The starting design is a 119-residue nanobody modelled against RuvC, a crossover junction endodeoxyribonuclease from the Patescibacteria group. It rests on a mostly helical surface of the target. All structures and binding effects described here are computed, and none has been measured in a laboratory.

Target sequence: MRNEKTTILGIDPGYGRLGYAILKKTPKKEELLEYSCIENPAGRKYHEKISTITQKIEEIIKKFRPSVLAIEKIYFNKNQKTALQVAEVKGIIIHLALKNKMKIIEYTPLQVKIATCGYGKASKNQMIKMVNLLTDLKKTPKHDDTYDAIALCLTCAARNEHLWTKYSI

Starting nanobody: QVQLQESGGGLVQSGGSLRLSCAASRNIRSFDNMGWYRQAPGNQRELVASIFAFGYTDYVDSVKGRFTISRDIAENTVYLQMNSLNPEDTAVYYCKGTRADDDRRLDYWGKGTQVTVSS

Computed backbone of the complex, before any changes:
Amino acid sequence: MRNEKTTILGIDPGYGRLGYAILKKTPKKEELLEYSCIENPAGRKYHEKISTITQKIEEIIKKFRPSVLAIEKIYFNKNQKTALQVAEVKGIIIHLALKNKMKIIEYTPLQVKIATCGYGKASKNQMIKMVNLLTDLKKTPKHDDTYDAIALCLTCAARNEHLWTKYSI
Amino acid sequence: QVQLQESGGGLVQSGGSLRLSCAASRNIRSFDNMGWYRQAPGNQRELVASIFAFGYTDYVDSVKGRFTISRDIAENTVYLQMNSLNPEDTAVYYCKGTRADDDRRLDYWGKGTQVTVSS
Repeated sequence: MRNEKTTILGIDPGYGRLGYAILKKTPKKEELLEYSCIENPAGRKYHEKISTITQKIEEIIKKFRPSVLAIEKIYFNKNQKTALQVAEVKGIIIHLALKNKMKIIEYTPLQVKIATCGYGKASKNQMIKMVNLLTDLKKTPKHDDTYDAIALCLTCAARNEHLWTKYSI
Repeated sequence: QVQLQESGGGLVQSGGSLRLSCAASRNIRSFDNMGWYRQAPGNQRELVASIFAFGYTDYVDSVKGRFTISRDIAENTVYLQMNSLNPEDTAVYYCKGTRADDDRRLDYWGKGTQVTVSS
């Protein structure tokens, strides 16, 4: 028996704000089930921010039971002050995904832009336009981080059948 | 090595139709997008039509309503249906596939097929 349903959790990892989206993929269509942003209030201590993110991601995984995590590949820049904190958040998310037996696929910004916009130098506004065209959003996201998470889901959905499907005999 | 092979070009009278085919040596779903470009003598190569991994299509204004890009994933083939052809459509038509591999864009081009539209 072949179960062709796949539920993708897309995450744009962030320290103060983390975008996420849940996309259900069937052979015939893709459906966004939820998309939002986890925000930490200003002034909250670093480890309290981590606890909030961990709890909310665990709740999302239990609610939607995704089988795939699509997450942005992090590139370090010597001048990026929060890069280490973002990497720690990403590590926690990967651990939670593995604990729940999810497959993990990382995408670069170039991969996301080419998959969604057809153009590697696409602007953020062009990507937002394409996300709106490719999906029928009922509620307009307040933050670009949410659009980035949706784009990760769409990239995974577009590429998944020939990149991570096991070979048959 | 990925290979793209165009076919279906030729000579056609103004107002006629042609269908170009681009056969790929690997699964066309492995490309993030595919498209058709054309180059008339003395001109730069220009985009004609694109088809994205999601099936979304886009066209240059001069061919909208006349040309249709499509694909058959089972046959690993991308098509360009060209209707209402005029002499300004005369060019060598090239198939292109694009894939992002980490931070590297990989472009694959066919060798081209000549389309000539006579008066």

Residues are numbered sequentially along each chain, not by an antibody scheme. The binder's CDR2 loop lays Phe52, Ala53, Phe54 and Tyr56 over a largely hydrophobic patch that includes target Met130, Leu134, Leu154 and Ala158. Target Ile114 is surrounded by Asp32 from CDR1 and by Thr98, Ala100 and Arg105 from CDR3. Binder Arg29, Asp32 and Asp102 form salt bridges with target Glu161, Arg159 and Lys73, respectively.

Each mutant is made from the current lead, the best design so far, and compared with it. All swaps are in the binder.

## Mutant 1: F54W and A100T

Phe54 packs against target Leu134, Leu154 and Ala158. Ala100 sits against target Leu110, Gln111 and Ile114, with its backbone hydrogen-bonded to Gln111 and Arg159. F54W and A100T enlarge both side chains.

The pair is computed to be unfavorable, and the binder can no longer be placed with confidence. Crowding is plausible, but either swap could be responsible.

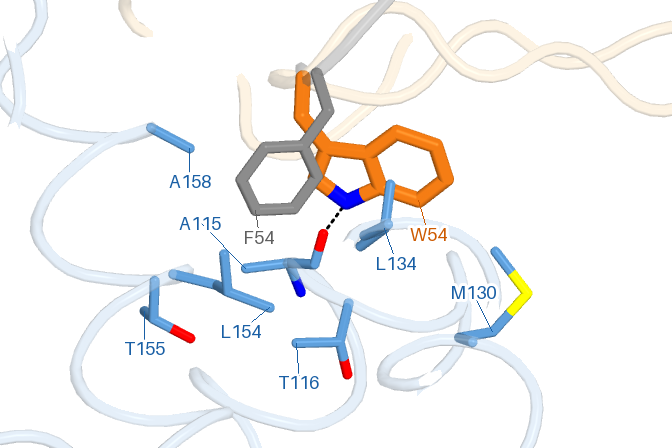
F54W near target Leu134, Leu154 and Ala158, with the old side chain in gray, the new one in orange and target residues in blue. Throughout, dashed lines are the polar contacts of just the one model drawn; the text follows the consensus of the predictions, so the two can differ.

## Mutant 2: F54D and A100S

F54D puts a carboxylate in place of the ring touching target Leu134, Leu154 and Ala158. A100S adds a hydroxyl beside target Leu110, Gln111 and Ile114.

This combination is also computed to be unfavorable, with no reliable pose. Burying a charge among leucines is usually costly, although the serine may contribute too.

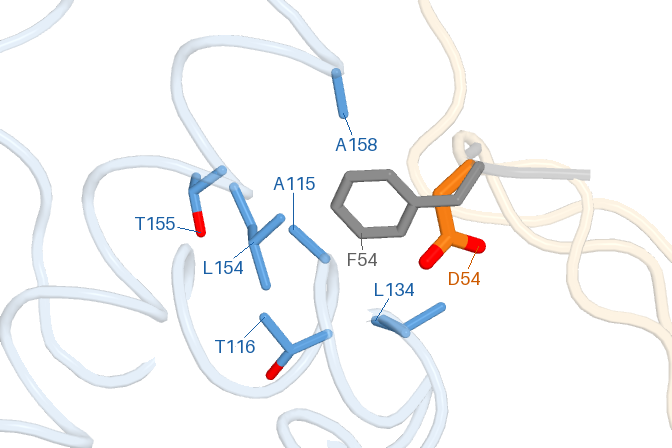
F54D, laid onto the earlier design's pose, near target Leu134, Leu154 and Ala158.

## Mutant 3: R105Q

Arg105 in CDR3 leans on target Ile114. R105Q substitutes a shorter, neutral side chain.

The swap is computed to be favorable, and this mutant becomes the current lead. Gln105 keeps the Ile114 contact and hydrogen-bonds to the backbone of target Gly120, while binder Asn33 gains a contact with target Gly118. The amide may suit this spot because it can reach the target backbone without bringing a charge along.

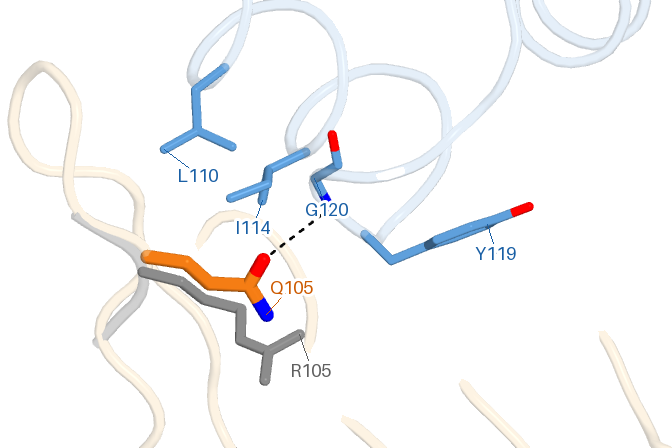
R105Q beside target Ile114 and Gly120.

## Mutant 4: D103E

D103E lengthens by one methylene the CDR3 aspartate that rests on target Tyr75.

The computed effect is neutral, and the swap is not kept. Glu103 packs against Tyr75 and hydrogen-bonds to it, as aspartate does in the starting model, so the two acids appear interchangeable here.

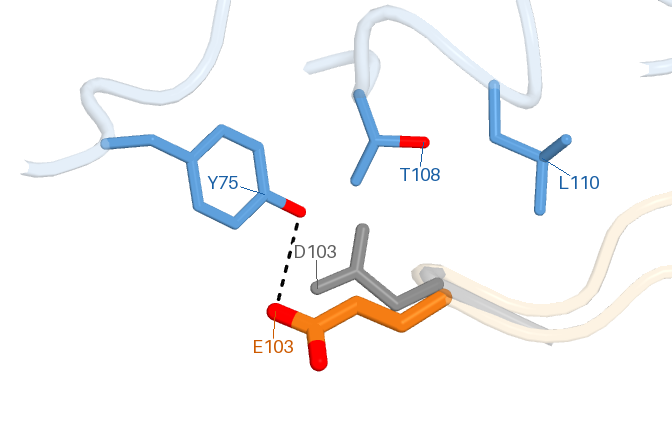
D103E near target Tyr75, Thr108 and Leu110.

## Mutant 5: N33L and A100M

Asn33 touches target Gly118, and Ala100 lies against target Leu110, Gln111 and Ile114. N33L makes the first position nonpolar, while A100M lengthens the second.

Together they are computed to be strongly unfavorable, and no dependable arrangement of the complex emerges. Methionine may be too long for the space around Ala100, but its effect cannot be separated from the leucine's.

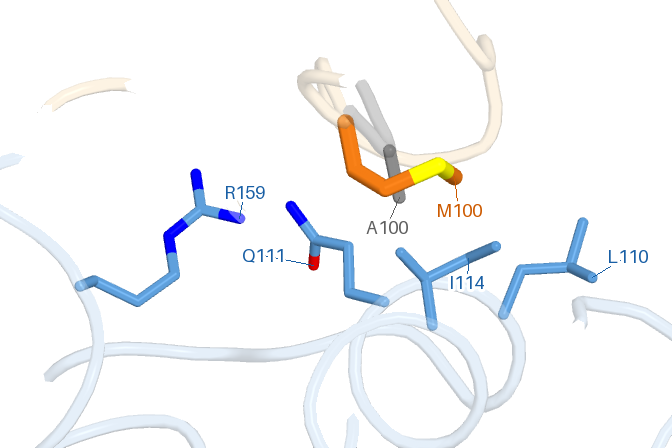
A100M among target Leu110, Gln111, Ile114 and Arg159.

## Mutant 6: A100L

A100L alone replaces the methyl group facing target Leu110, Gln111 and Ile114 with a larger hydrophobic group.

The result is computed to be strongly unfavorable, again without a trustworthy pose. Leucine is chemically compatible with its nonpolar neighbors, so size is the likely problem. A residue whose backbone bonds to the target has little freedom to back away and make room.

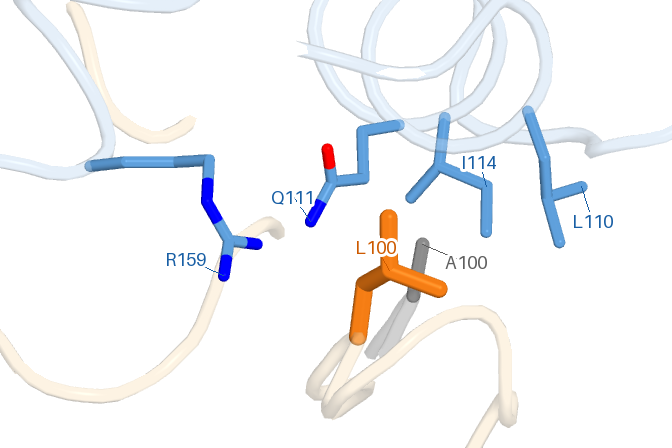
A100L with target Leu110, Gln111, Ile114 and Arg159.

## Mutant 7: A53I

Ala53 in CDR2 touches target Ala158. A53I introduces a larger, branched side chain.

Predicted binding is essentially unchanged, so alanine stays. Ile53 reaches target Ala115, Leu134 and Leu154 as well as Ala158. Binder Tyr56 gains a contact with target Leu133, while binder Phe52 loses one with target Thr116. There seems to be room here, but filling it brings no net benefit.

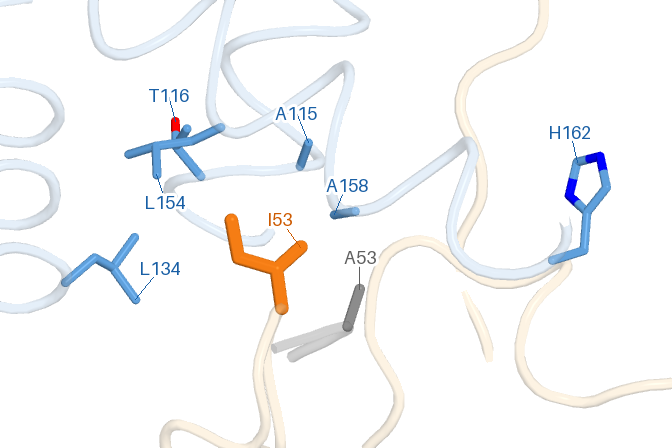
A53I near target Ala115, Leu134, Leu154 and Ala158.

## Mutant 8: D102G

Asp102 forms a salt bridge with target Lys73, and its backbone hydrogen-bonds to target Thr108. D102G removes the side chain.

This swap is computed to be favorable and joins R105Q in the current lead. Gly102 retains the backbone bond but gives up the salt bridge, so the contacts do not explain the gain. Glycine may let CDR3 turn more easily, and salt bridges exposed to water are often worth little.

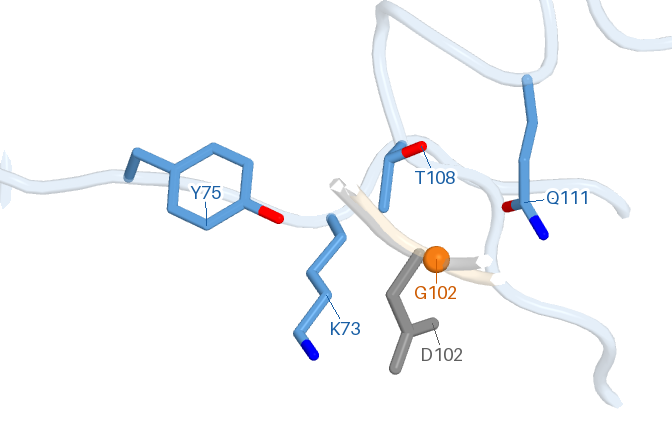
D102G beside target Lys73 and Thr108.

## Mutant 9: F54S and D103I

In the current lead, Phe54 contacts target Leu134 and Ala158, while Asp103 packs against target Tyr75 and hydrogen-bonds to it. F54S makes the first small and polar, and D103I makes the second hydrophobic.

The mutant is computed to be unfavorable. Ser54 only grazes the ring's former partners, Ile103 meets Tyr75 without a hydrogen bond, and binder Asn33 leaves target Gly118. Lost packing, the lost bond or both could account for the decline.

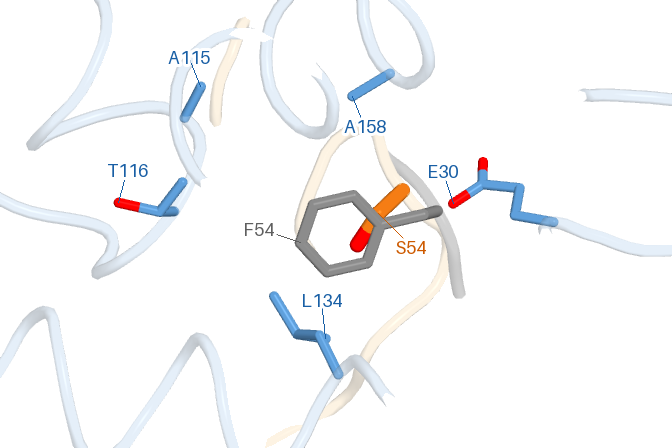
F54S near target Glu30, Leu134 and Ala158.

## Mutant 10: D32G

Asp32 lies against target Ile114 and pairs with target Arg159. D32G strips away its acidic side chain.

Removing it is computed to be unfavorable. Gly32 makes only glancing contact with target Ile114, Ala115 and Gly118, and binder Ala100 loses its backbone bond to Arg159. CDR2 also shifts, dropping contacts with target Met130 and Leu134 and gaining others with Glu30 and Leu133. Asp32 may therefore help hold Arg159 in position for CDR3.

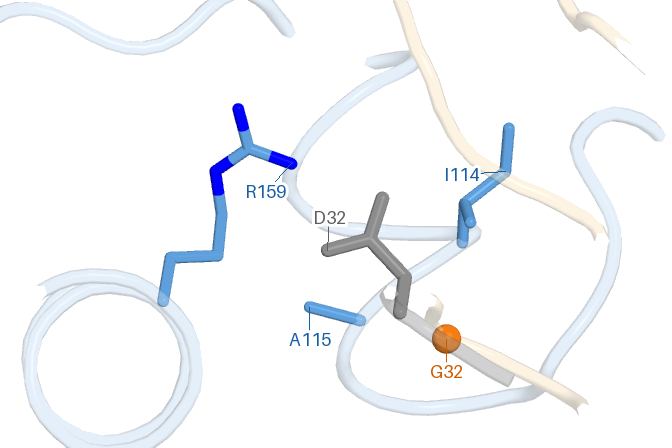
D32G beside target Ile114, Ala115 and Arg159.

## Mutant 11: A100G and D103S

A100G deletes the methyl group touching target Leu110, Gln111 and Ile114. D103S shortens the residue bonded to target Tyr75.

The pair is computed to be about neutral and is not carried forward. Gly100 loses the packing, but its backbone bonds to target Gln111 as well as Arg159. Ser103 leaves Tyr75 and just brushes target Thr108 and Leu110. Binder Thr98 loses contact with Ile114, while binder Asn33 gains a hydrogen bond to that residue's backbone. The new bonds may offset the losses.

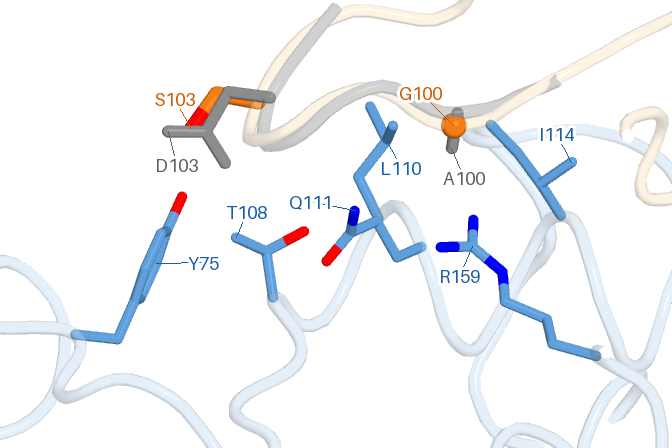
A100G and D103S with target Tyr75, Leu110, Gln111, Ile114 and Arg159.

## Mutant 12: A100V

A100V adds two methyl groups to the alanine nestled against target Leu110, Gln111 and Ile114.

Valine is computed to be unfavorable. It keeps the same partners and the backbone bond to target Arg159, but binder Asn33 loses contact with target Gly118. The extra bulk may be accommodated by nudging the rest of the binder.

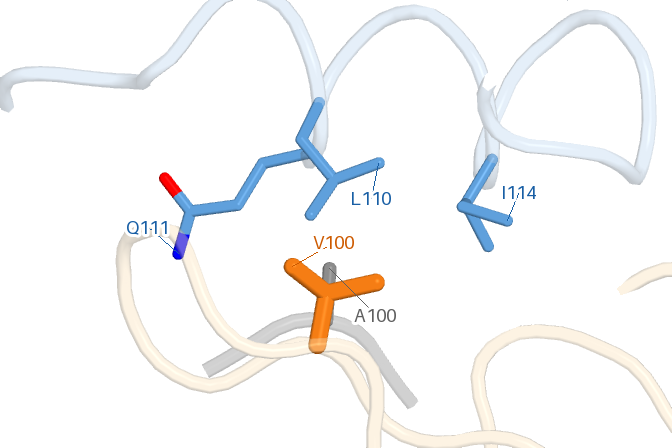
A100V against target Leu110, Gln111 and Ile114.

## Mutant 13: Q105Y

Gln105 rests on target Ile114 in the current lead. Q105Y exchanges its flexible amide side chain for an aromatic one.

The exchange is computed to be strongly unfavorable and leaves the binder's placement uncertain. Since the long arginine is accommodated here in the starting design, the ring's width and rigidity are likelier obstacles than its length.

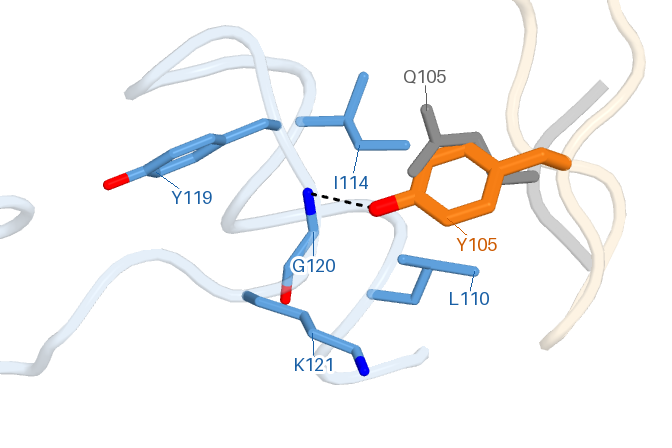
Q105Y near target Ile114, Tyr119, Gly120 and Lys121.

## Mutant 14: N33A

N33A removes the amide from the CDR1 residue that touches target Gly118.

The computation shows no clear difference, and the current lead stands. Ala33 still meets Gly118, which suggests the amide is dispensable. Elsewhere, binder Phe54 trades target Leu134 for Glu30 and Ala157, binder Tyr56 gains target Leu133, and binder Ala100 loses target Ile114.

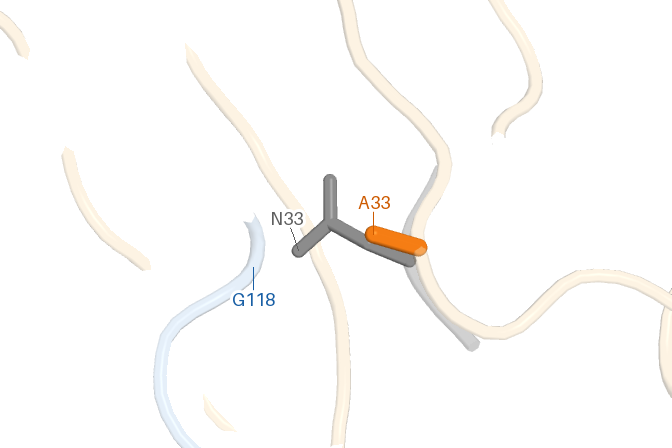
N33A beside target Gly118.

## Mutant 15: N33V and F54L

Asn33 contacts target Gly118, and Phe54 contacts target Leu134 and Ala158. N33V and F54L place branched aliphatic side chains at both positions.

The pair is computed to be strongly favorable, and both swaps enter the current lead. Val33 stays on Gly118, while Leu54 packs against target Glu30, Ala157 and Ala158. Valine may cover the glycine without the cost of burying an amide, and leucine may fit the helix surface better than a flat ring. Neither swap is tested alone, so the gain belongs to the pair.

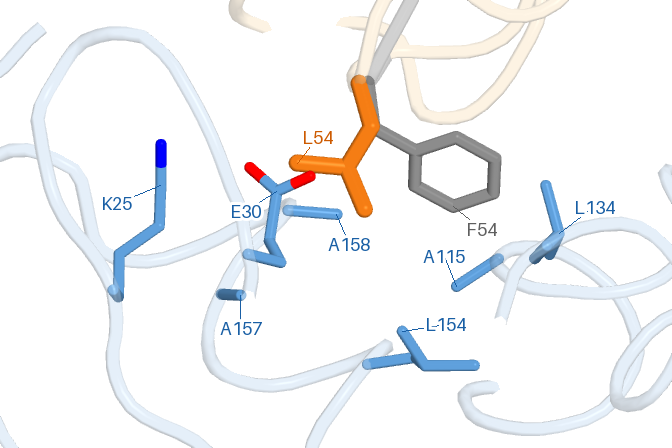
F54L near target Glu30, Leu134, Ala157 and Ala158.

## Mutant 16: A100Q

Ala100 still touches target Leu110, Gln111 and Ile114, with its backbone bonded to Arg159. A100Q introduces a long, polar side chain.

Glutamine is computed to be strongly unfavorable, and the complex has no well-defined pose. The resemblance to A100L points to a shortage of space, whatever the polarity.

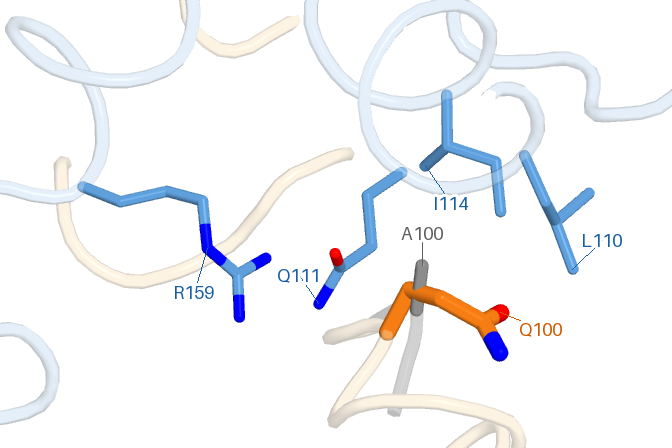
A100Q among target Leu110, Gln111, Ile114 and Arg159.

## Mutant 17: A100N

A100N places a shorter amide where alanine meets target Leu110, Gln111 and Ile114.

This too is computed to be strongly unfavorable. Asn100 packs against Gln111 and hydrogen-bonds to it, but loses Leu110, Ile114 and the backbone bond to target Arg159. Binder Thr98 also leaves Ile114. Binder Leu54 gains target Leu154, and binder Arg99 is no longer close to the like-charged Arg159, yet these changes apparently cannot repay the disruption of CDR3.

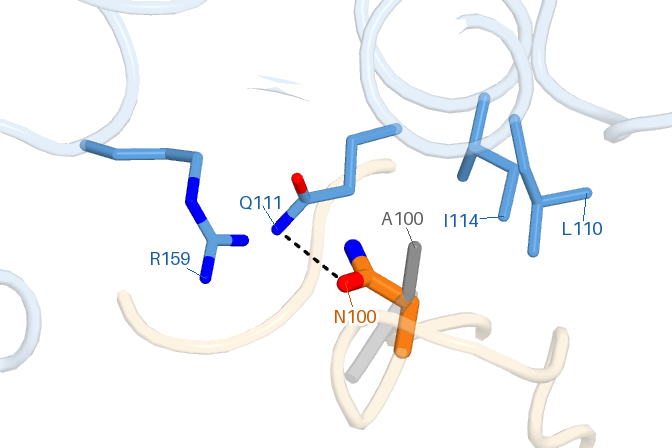
A100N with target Leu110, Gln111, Ile114 and Arg159.

## What the target wants

The best design overall carries N33V, F54L, D102G and R105Q. It is predicted to bind far better than the starting nanobody, and its interface is modelled with confidence.

Final nanobody: QVQLQESGGGLVQSGGSLRLSCAASRNIRSFDVMGWYRQAPGNQRELVASIFALGYTDYVDSVKGRFTISRDIAENTVYLQMNSLNPEDTAVYYCKGTRADGDRQLDYWGKGTQVTVSS

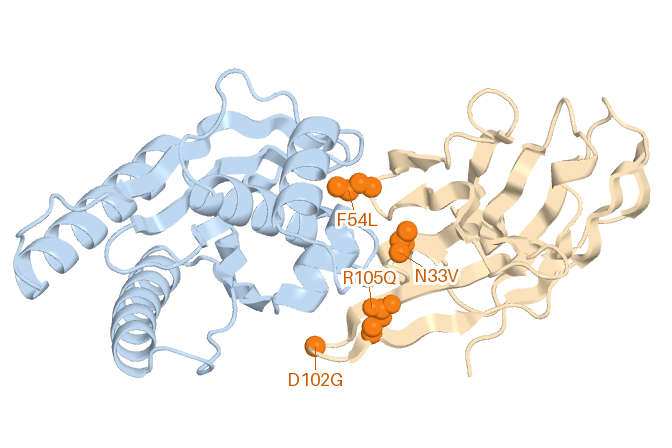
The final complex, with the target in pale blue, the binder in pale orange and the side chains that differ from the start as orange spheres.

The predictions favor a close fit around target Ile114 and Arg159. Binder position 100 should stay very small, with its backbone bonded to Arg159: alanine serves, and glycine is tolerated alongside D103S. Binder Asp32 is worth keeping, probably for its salt bridge to the same arginine. Further along CDR3, the predictions prefer glycine at 102, whose backbone bonds to target Thr108, and glutamine at 105, against Ile114. Either acid at 103 suits target Tyr75.

On the neighboring surface, the favored combination is binder Val33 over target Gly118 with binder Leu54 against target Ala157 and Ala158. Binder Phe52 and Tyr56 add packing, though their importance is untested, and position 53 accepts alanine or isoleucine.

Above all, the predictions argue against enlarging position 100 or placing tyrosine at 105. Removing the side chain at 32 is also disfavored. Tryptophan, aspartate and serine at 54 deserve caution, although each appears only alongside another swap.